# Substitutions in a nanobody against ADP-ribosylglycohydrolase

The starting design is a 115-residue nanobody that sits across helices and adjoining loops of its target, ADP-ribosylglycohydrolase. All structures and outcomes here are computed, not measured.

Target sequence: MLGAVFGDIVGSAYEWNNVKRKNFPLHRSSTRYTDDSVMTLAVAKWLMEDLEHSEQGLINAMQQLGHAHPRAGYGGRFRKWLASNNPQPYNSWGNGSAMRVSPVALYATSLEESLELAKKSAIVTHNHPEGIKGALAVAECVFICKDADHLESAKEIIRSKIPQKYDYNLNRTLDEIRPNYSFDVSCQGSVPEAIIAFLESTSLEECVRNAISIGGDSDTIAAIACSIFAANKEWREEQLMSQFTKYLPDDLIRIMDKFEKLVYHNNPT

Starting nanobody: QVQLVESGGGLVQAGGSLRLSCAASGFTVSDANMAWYRQAPGKEREWVAAIYPLGDSIKYADSVKGRFTISRDNAKNTVYLQMNSLKPEDTAVYYCYVRYGKKYWGQGTQVTVSA

Here is the predicted structure of the unmutated complex.
Amino acid sequence: MLGAVFGDIVGSAYEWNNVKRKNFPLHRSSTRYTDDSVMTLAVAKWLMEDLEHSEQGLINAMQQLGHAHPRAGYGGRFRKWLASNNPQPYNSWGNGSAMRVSPVALYATSLEESLELAKKSAIVTHNHPEGIKGALAVAECVFICKDADHLESAKEIIRSKIPQKYDYNLNRTLDEIRPNYSFDVSCQGSVPEAIIAFLESTSLEECVRNAISIGGDSDTIAAIACSIFAANKEWREEQLMSQFTKYLPDDLIRIMDKFEKLVYHNNPT
Amino acid sequence: QVQLVESGGGLVQAGGSLRLSCAASGFTVSDANMAWYRQAPGKEREWVAAIYPLGDSIKYADSVKGRFTISRDNAKNTVYLQMNSLKPEDTAVYYCYVRYGKKYWGQGTQVTVSA
């Protein structure tokens, strides 16, 4: 399972019923997949259908899966984009670009390719500078974690590079953020917090709990944080994530399984 | 290790046909983005055809549509390029390519089309 999909499913039950604590059930009666999972898997589908990585190929993949999953919980402007015969970017700064970006970083063979594909994945809808920057920051974090032998080495690189490059304040703790943090769907108001949740985590379960524990846009913060954490090959907690496949329909499982084989193979001999 | 071995190249007259084979090892061909590329003398390597893992999606370069067919045989773990109605401008070294975590190239097979 992809970390973004795992984080979305766990966080879905807490999006509209925020918690300000880490002790909560991972499974609830309201637990489901959302638009975060559908659009993450649309990006994965695109990468498995288009070696040229065309913008139109991405638009087609996003509209096909969006139409197949009409009740996933799309934002108002994105819903109009999905319905359009000639969809155009709408200058969004929302975290929808950052929430779906992780497949490009898992797929990329260099940081330069990761950032190029991350920009392409954002600009079909989220062509506002903050929307692009949020996608680039997450894609860079995912790539750093994927490329690193050890999770703690990845964290050191992220702490040193990301704040200056993207103008994000990562010098806060979750304990400092939690009391006053509320709903914020902007990249600049959620991506830094998701990165901090990752940085304070030593397991994938702790990562999803840390991300949800601050409240706000819980499924997206968890999707971003877990997409970064699960990119490191030292630890992905596959047994934990496998408990959540029951929340996905078969078409999304097929896309995810094919994409995992493409990007997560460990010496395919 | 991932390996790609091309075969089936050769000399053929214009209007003729060849079938290229790419025998793959170290991965399953149905799990990967696979393609044929070609490089003519003095030119850059160009994409020819691709076959994808999801939905058996297939794409062709405009210059070969209707003449070339890409396919795969999962039992033999092999990808094919059937080349019909060959032209002198199809003369090139043909490379099998896979994107499967990393990018891998075969060593190539020469196709020469005489007028």

Numbering is sequential along each chain, not by an antibody scheme. Of the nanobody's three binding loops, CDR1 reaches target Leu47, Leu51, Lys258 and Lys261. CDR2 covers target Met48 through Leu51, and CDR3 spans target Tyr107, Glu113, Leu262 and His265. Each candidate is compared with the baseline, the best design so far.

## Y100K

Problem: Make a call on Y100K: keep, cut or indifferent?

Solution: Cut; predicted binding worsens sharply. In CDR3, Tyr100 rests against target Leu262 and His265, and its backbone hydrogen-bonds to the latter. The lysine candidate cannot be placed reliably. A flexible, charged chain may be a poor replacement for the ring's broad surface.

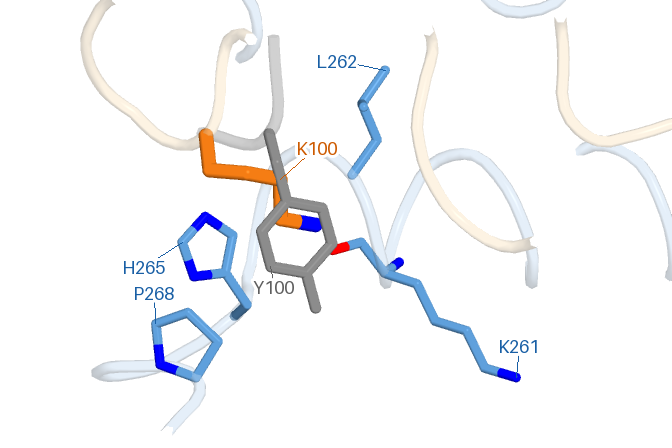
Y100K laid onto the earlier pose, with the old side chain gray, the new one orange, and target Lys261, Leu262, His265 and Pro268 blue. The close-ups each come from a single predicted structure, whose polar contacts are dashed; the discussion ignores those that don't recur across predictions.

## N33I

Problem: Does N33I compromise binding relative to the baseline?

Solution: No, it is a predicted improvement. In CDR1, Asn33 touches target Leu51 and hydrogen-bonds to the backbone of target Leu47. Isoleucine gives up that bond but contacts both Leu51 and Leu262 on the target, while binder Arg99 loses its Leu51 contact. Bridging two leucines with a nonpolar side chain apparently outweighs these losses. N33I joins the baseline.

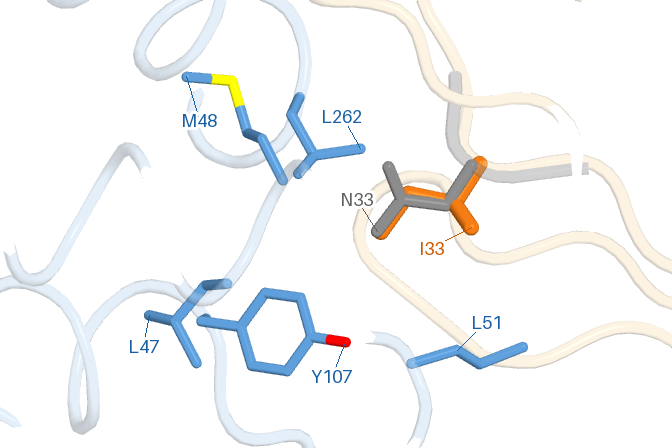
N33I with target Leu47, Met48, Leu51, Tyr107 and Leu262.

## L54N

Problem: Characterise the binding outcome of L54N.

Solution: Predicted binding is severely impaired. In CDR2, Leu54 lies against target Lys45, Met48, Ile255 and Lys258, all in helices. With asparagine, the nanobody adopts a different pose, in which Asn54 hydrogen-bonds to the backbone of target Met48 and touches target Leu51. Leucine's hydrophobic packing probably helps hold the original orientation, and Leu54 stays.

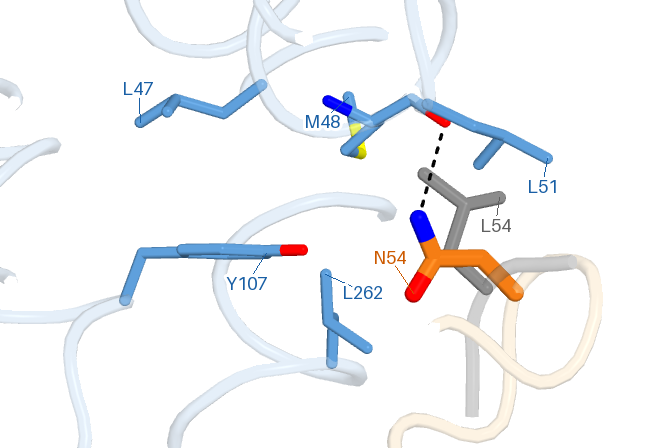
L54N, with the old binder laid onto the new pose, beside target Leu47, Met48, Leu51, Tyr107 and Leu262.

## Y97N

Problem: Would Y97N be a gain or a loss for binding?

Solution: A large predicted loss. Tyr97, in CDR3, leans on Leu51 in a target loop, and the asparagine candidate yields no dependable pose. A short polar amide probably cannot cover that leucine as the ring does. The baseline keeps Tyr97.

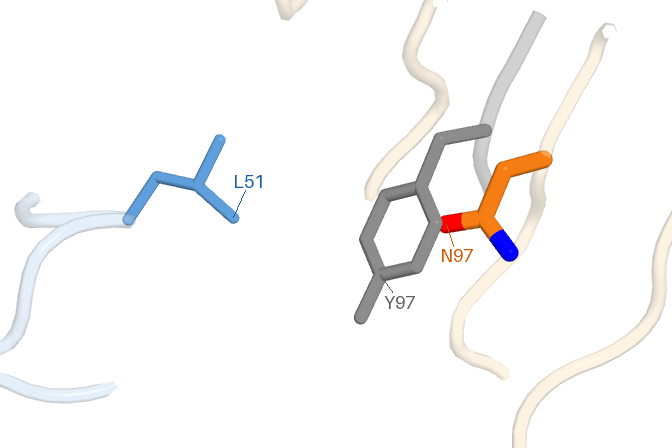
Y97N beside target Leu51.

## Y97A

Problem: True or false: Y97A would cost the nanobody some of its binding.

Solution: True; much of the predicted binding is lost. Alanine removes the ring that meets target Leu51, and the complex again has no trustworthy arrangement. Since both a polar and a nonpolar small residue fare badly, the ring's size or shape seems to matter. Tyr97 remains.

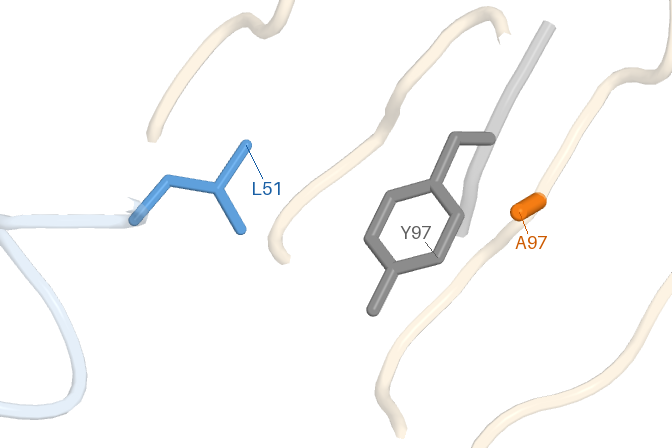
Y97A beside target Leu51.

## Y52L

Problem: After Y52L, how well does this nanobody bind?

Solution: Less well than before, by prediction. In CDR2, Tyr52 lies along target Met48, Glu49, Asp50 and Leu51 and hydrogen-bonds to the Leu51 backbone. Leucine reaches only Met48 and Glu49. Binder Lys59 also loses its bond to the target Glu49 backbone, and target Leu51 exchanges contact with binder Tyr97 for binder Trp47. Leucine may be too small to span this stretch, and Tyr52 stays.

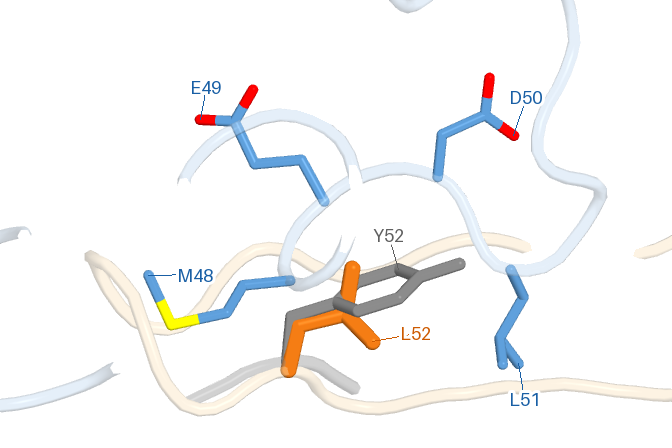
Y52L with target Met48, Glu49, Asp50 and Leu51.

## L54Y

Problem: What is the call on L54Y: keep, cut or indifferent?

Solution: Cut; predicted binding worsens. Like leucine, Tyr54 touches target Lys45, Met48 and Ile255, but it trades target Lys258 for Glu49. That exchange does not clearly explain the decline. Taken with L54N, it suggests a site suited to a medium-sized aliphatic side chain.

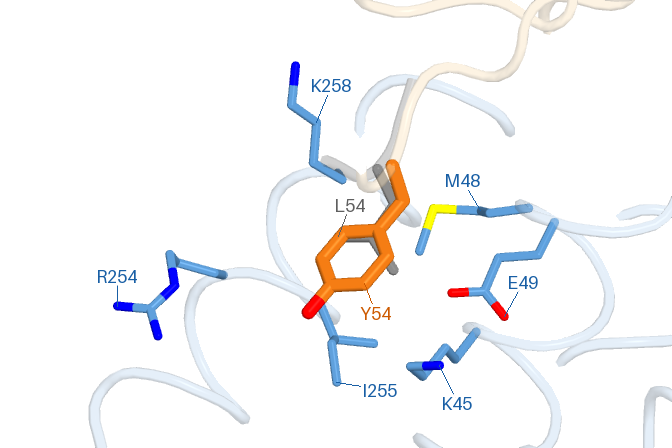
L54Y with target Lys45, Met48, Glu49, Arg254, Ile255 and Lys258.

## A32I

Problem: Does A32I compromise binding relative to the baseline?

Solution: Yes, predicted binding falls steeply. Ala32, in CDR1, only grazes target Leu262, and the isoleucine candidate has no reliable placement from which to read contacts. The branched side chain might crowd the interface or distort its own loop. Ala32 is retained.

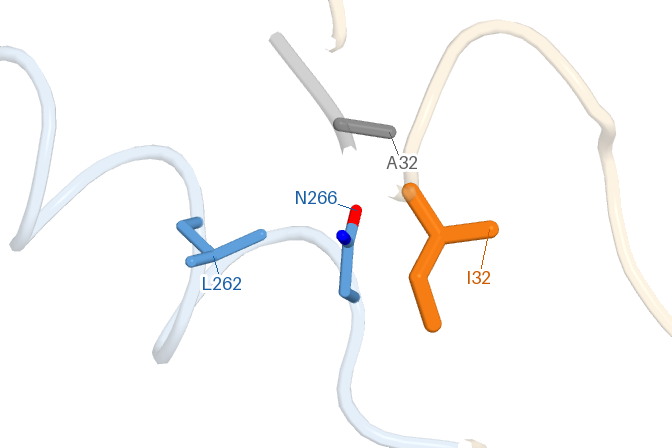
A32I near target Leu262 and Asn266.

## G101R

Problem: Characterise the effect of G101R on binding.

Solution: Predicted binding improves. In CDR3, Gly101 forms a backbone-to-backbone hydrogen bond with target Leu262. Arginine preserves it, lies against target Val263 and His265, and hydrogen-bonds to the target Tyr264 backbone, although binder Tyr100 eases away from His265. The gain plausibly comes from a long side chain reaching surface at the helix end that glycine cannot. G101R is carried forward with N33I.

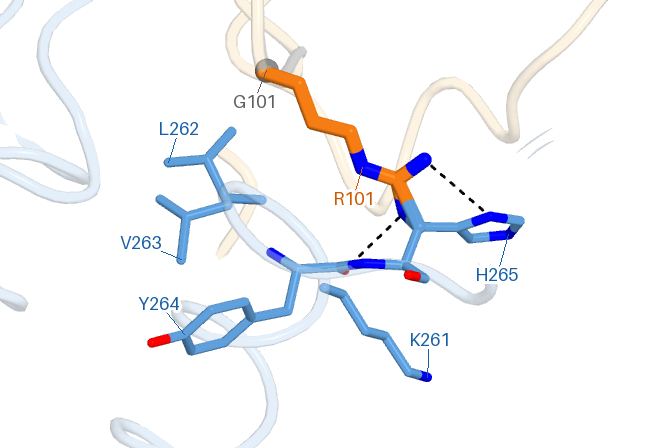
G101R with target Lys261 through His265.

## Y100L

Problem: Is Y100L a gain or a loss for binding?

Solution: A large predicted loss. Binder Tyr100 now only brushes target Lys261, Leu262 and His265. Leucine settles against His265, but neighbouring binder Arg101 loses both its His265 contact and its backbone bond to Leu262. A new bond from the binder Ser30 backbone to target Lys258 does not compensate. Together with Y100K, this suggests that tyrosine supports the shape of CDR3. Tyr100 stays.

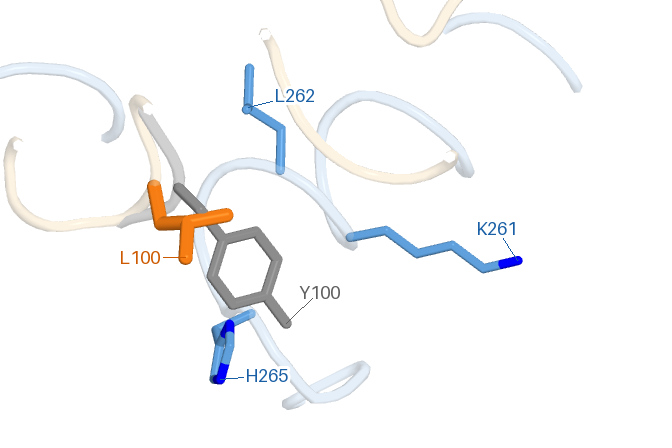
Y100L with target Lys261, Leu262 and His265.

## R101Q

Problem: True or false: R101Q would cost the nanobody some binding.

Solution: False; predicted binding is about the same. Glutamine keeps arginine's bonds to the target Leu262 and Tyr264 backbones and its packing against Val263 and His265. It adds packing against target Tyr264 and a hydrogen bond to His265, while binder Ser30 bonds to target Lys258, all without clear benefit. Positive charge seems unnecessary here, but Arg101 remains in the baseline.

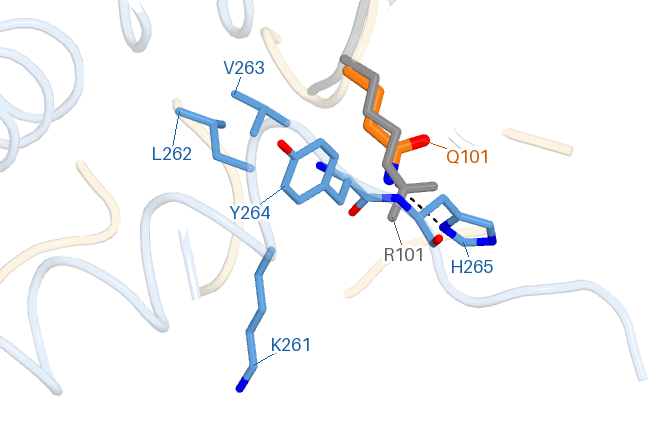
R101Q with target Lys261 through His265.

## Y52F

Problem: How well does the nanobody bind after Y52F?

Solution: It is expected to bind about as well as before. Phenylalanine still covers target Met48 through Leu51 but lacks the hydrogen bond to the Leu51 backbone. Binder Leu54 and Tyr97 lose contact with target Glu49 and Leu51, respectively. Set beside Y52L, this implies that the ring matters more than its hydroxyl. The baseline keeps Tyr52.

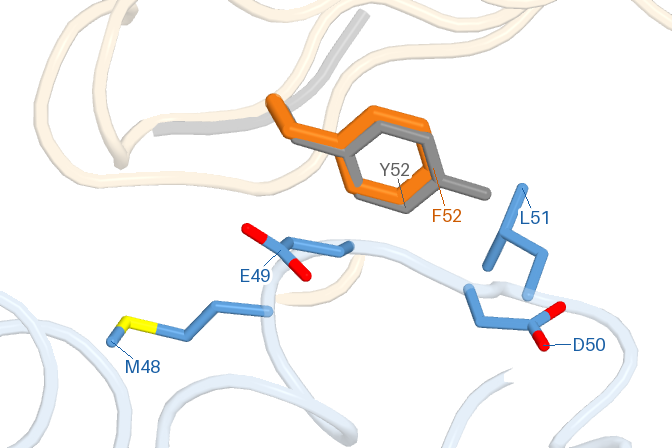
Y52F with target Met48, Glu49, Asp50 and Leu51.

## K59R

Problem: Make a call on K59R: keep, cut or indifferent?

Solution: Indifferent; predicted binding is essentially flat. At this CDR2 position, lysine and arginine both hydrogen-bond to the target Glu49 backbone, so either long, basic side chain appears to serve. An added backbone bond from binder Ser30 to target Lys258 makes no evident difference. Lys59 stays.

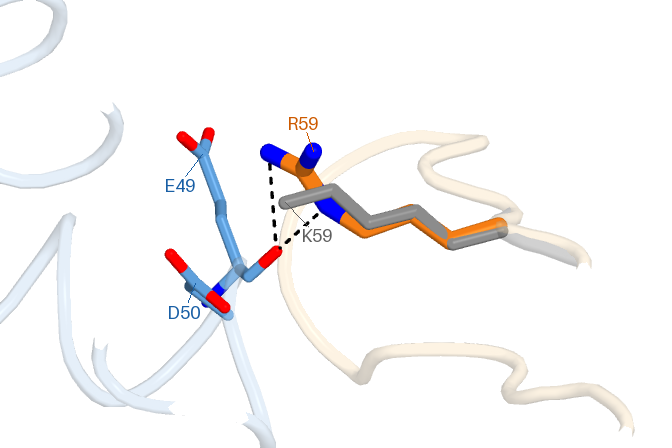
K59R beside target Glu49 and Asp50.

## R99Y

Problem: Does R99Y compromise binding compared with the baseline?

Solution: No, predicted binding improves. In CDR3, Arg99 forms a salt bridge with target Glu113 and rests on target Tyr107, hydrogen-bonding to its side chain and backbone. Tyrosine keeps only the Tyr107 packing and backbone bond, and adds contact with target Leu262. Binder Asp31 and Leu54 lose contact with target Lys261 and Glu49, respectively. Aromatic packing in this largely nonpolar patch may be worth more than the salt bridge. R99Y is adopted.

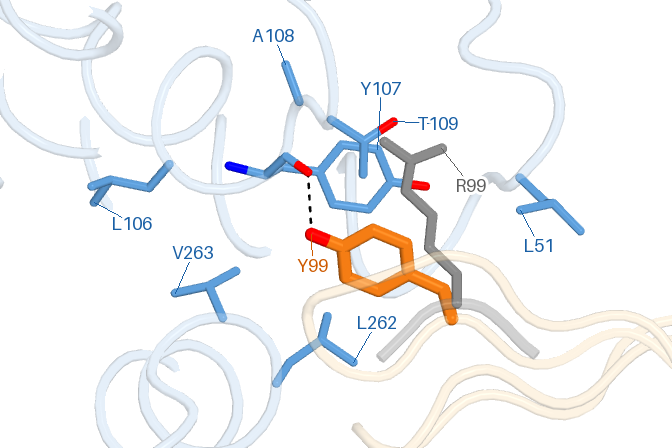
R99Y with target Leu51, Leu106 through Thr109, Leu262 and Val263.

## N33I+R99Y+G101R

The best design overall combines these substitutions and is predicted to bind far better than the starting nanobody, with a confidently modelled interface.

Final nanobody: QVQLVESGGGLVQAGGSLRLSCAASGFTVSDAIMAWYRQAPGKEREWVAAIYPLGDSIKYADSVKGRFTISRDNAKNTVYLQMNSLKPEDTAVYYCYVYYRKKYWGQGTQVTVSA

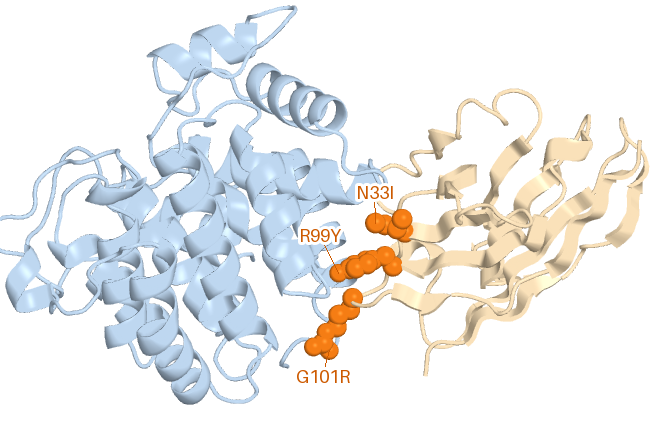
The final complex, with the target pale blue, the binder pale orange and the N33I+R99Y+G101R side chains as orange spheres.

## What this target wants from a binder

The predictions favor nonpolar cover for target Met48, Leu51, Tyr107 and Leu262. On the binder, that means isoleucine at 33, an aromatic ring at 52, leucine at 54, and tyrosines at 97 and 99. They also favor tyrosine at 100 and a long hydrogen-bonding side chain at 101, either arginine or glutamine, with its backbone bond to target Leu262 intact.

Polar contacts complete the modelled interface. Lysine or arginine at binder position 59 meets the target Glu49 backbone. Binder Asp31 and Lys103 form salt bridges with target Lys258 and Glu113, respectively, though no candidate tests them.

The predictions argue against small residues at binder position 97, leucine at 52, lysine or leucine at 100, asparagine or tyrosine at 54, and isoleucine's bulk at 32. Even positions that scarcely meet the target can be costly to change.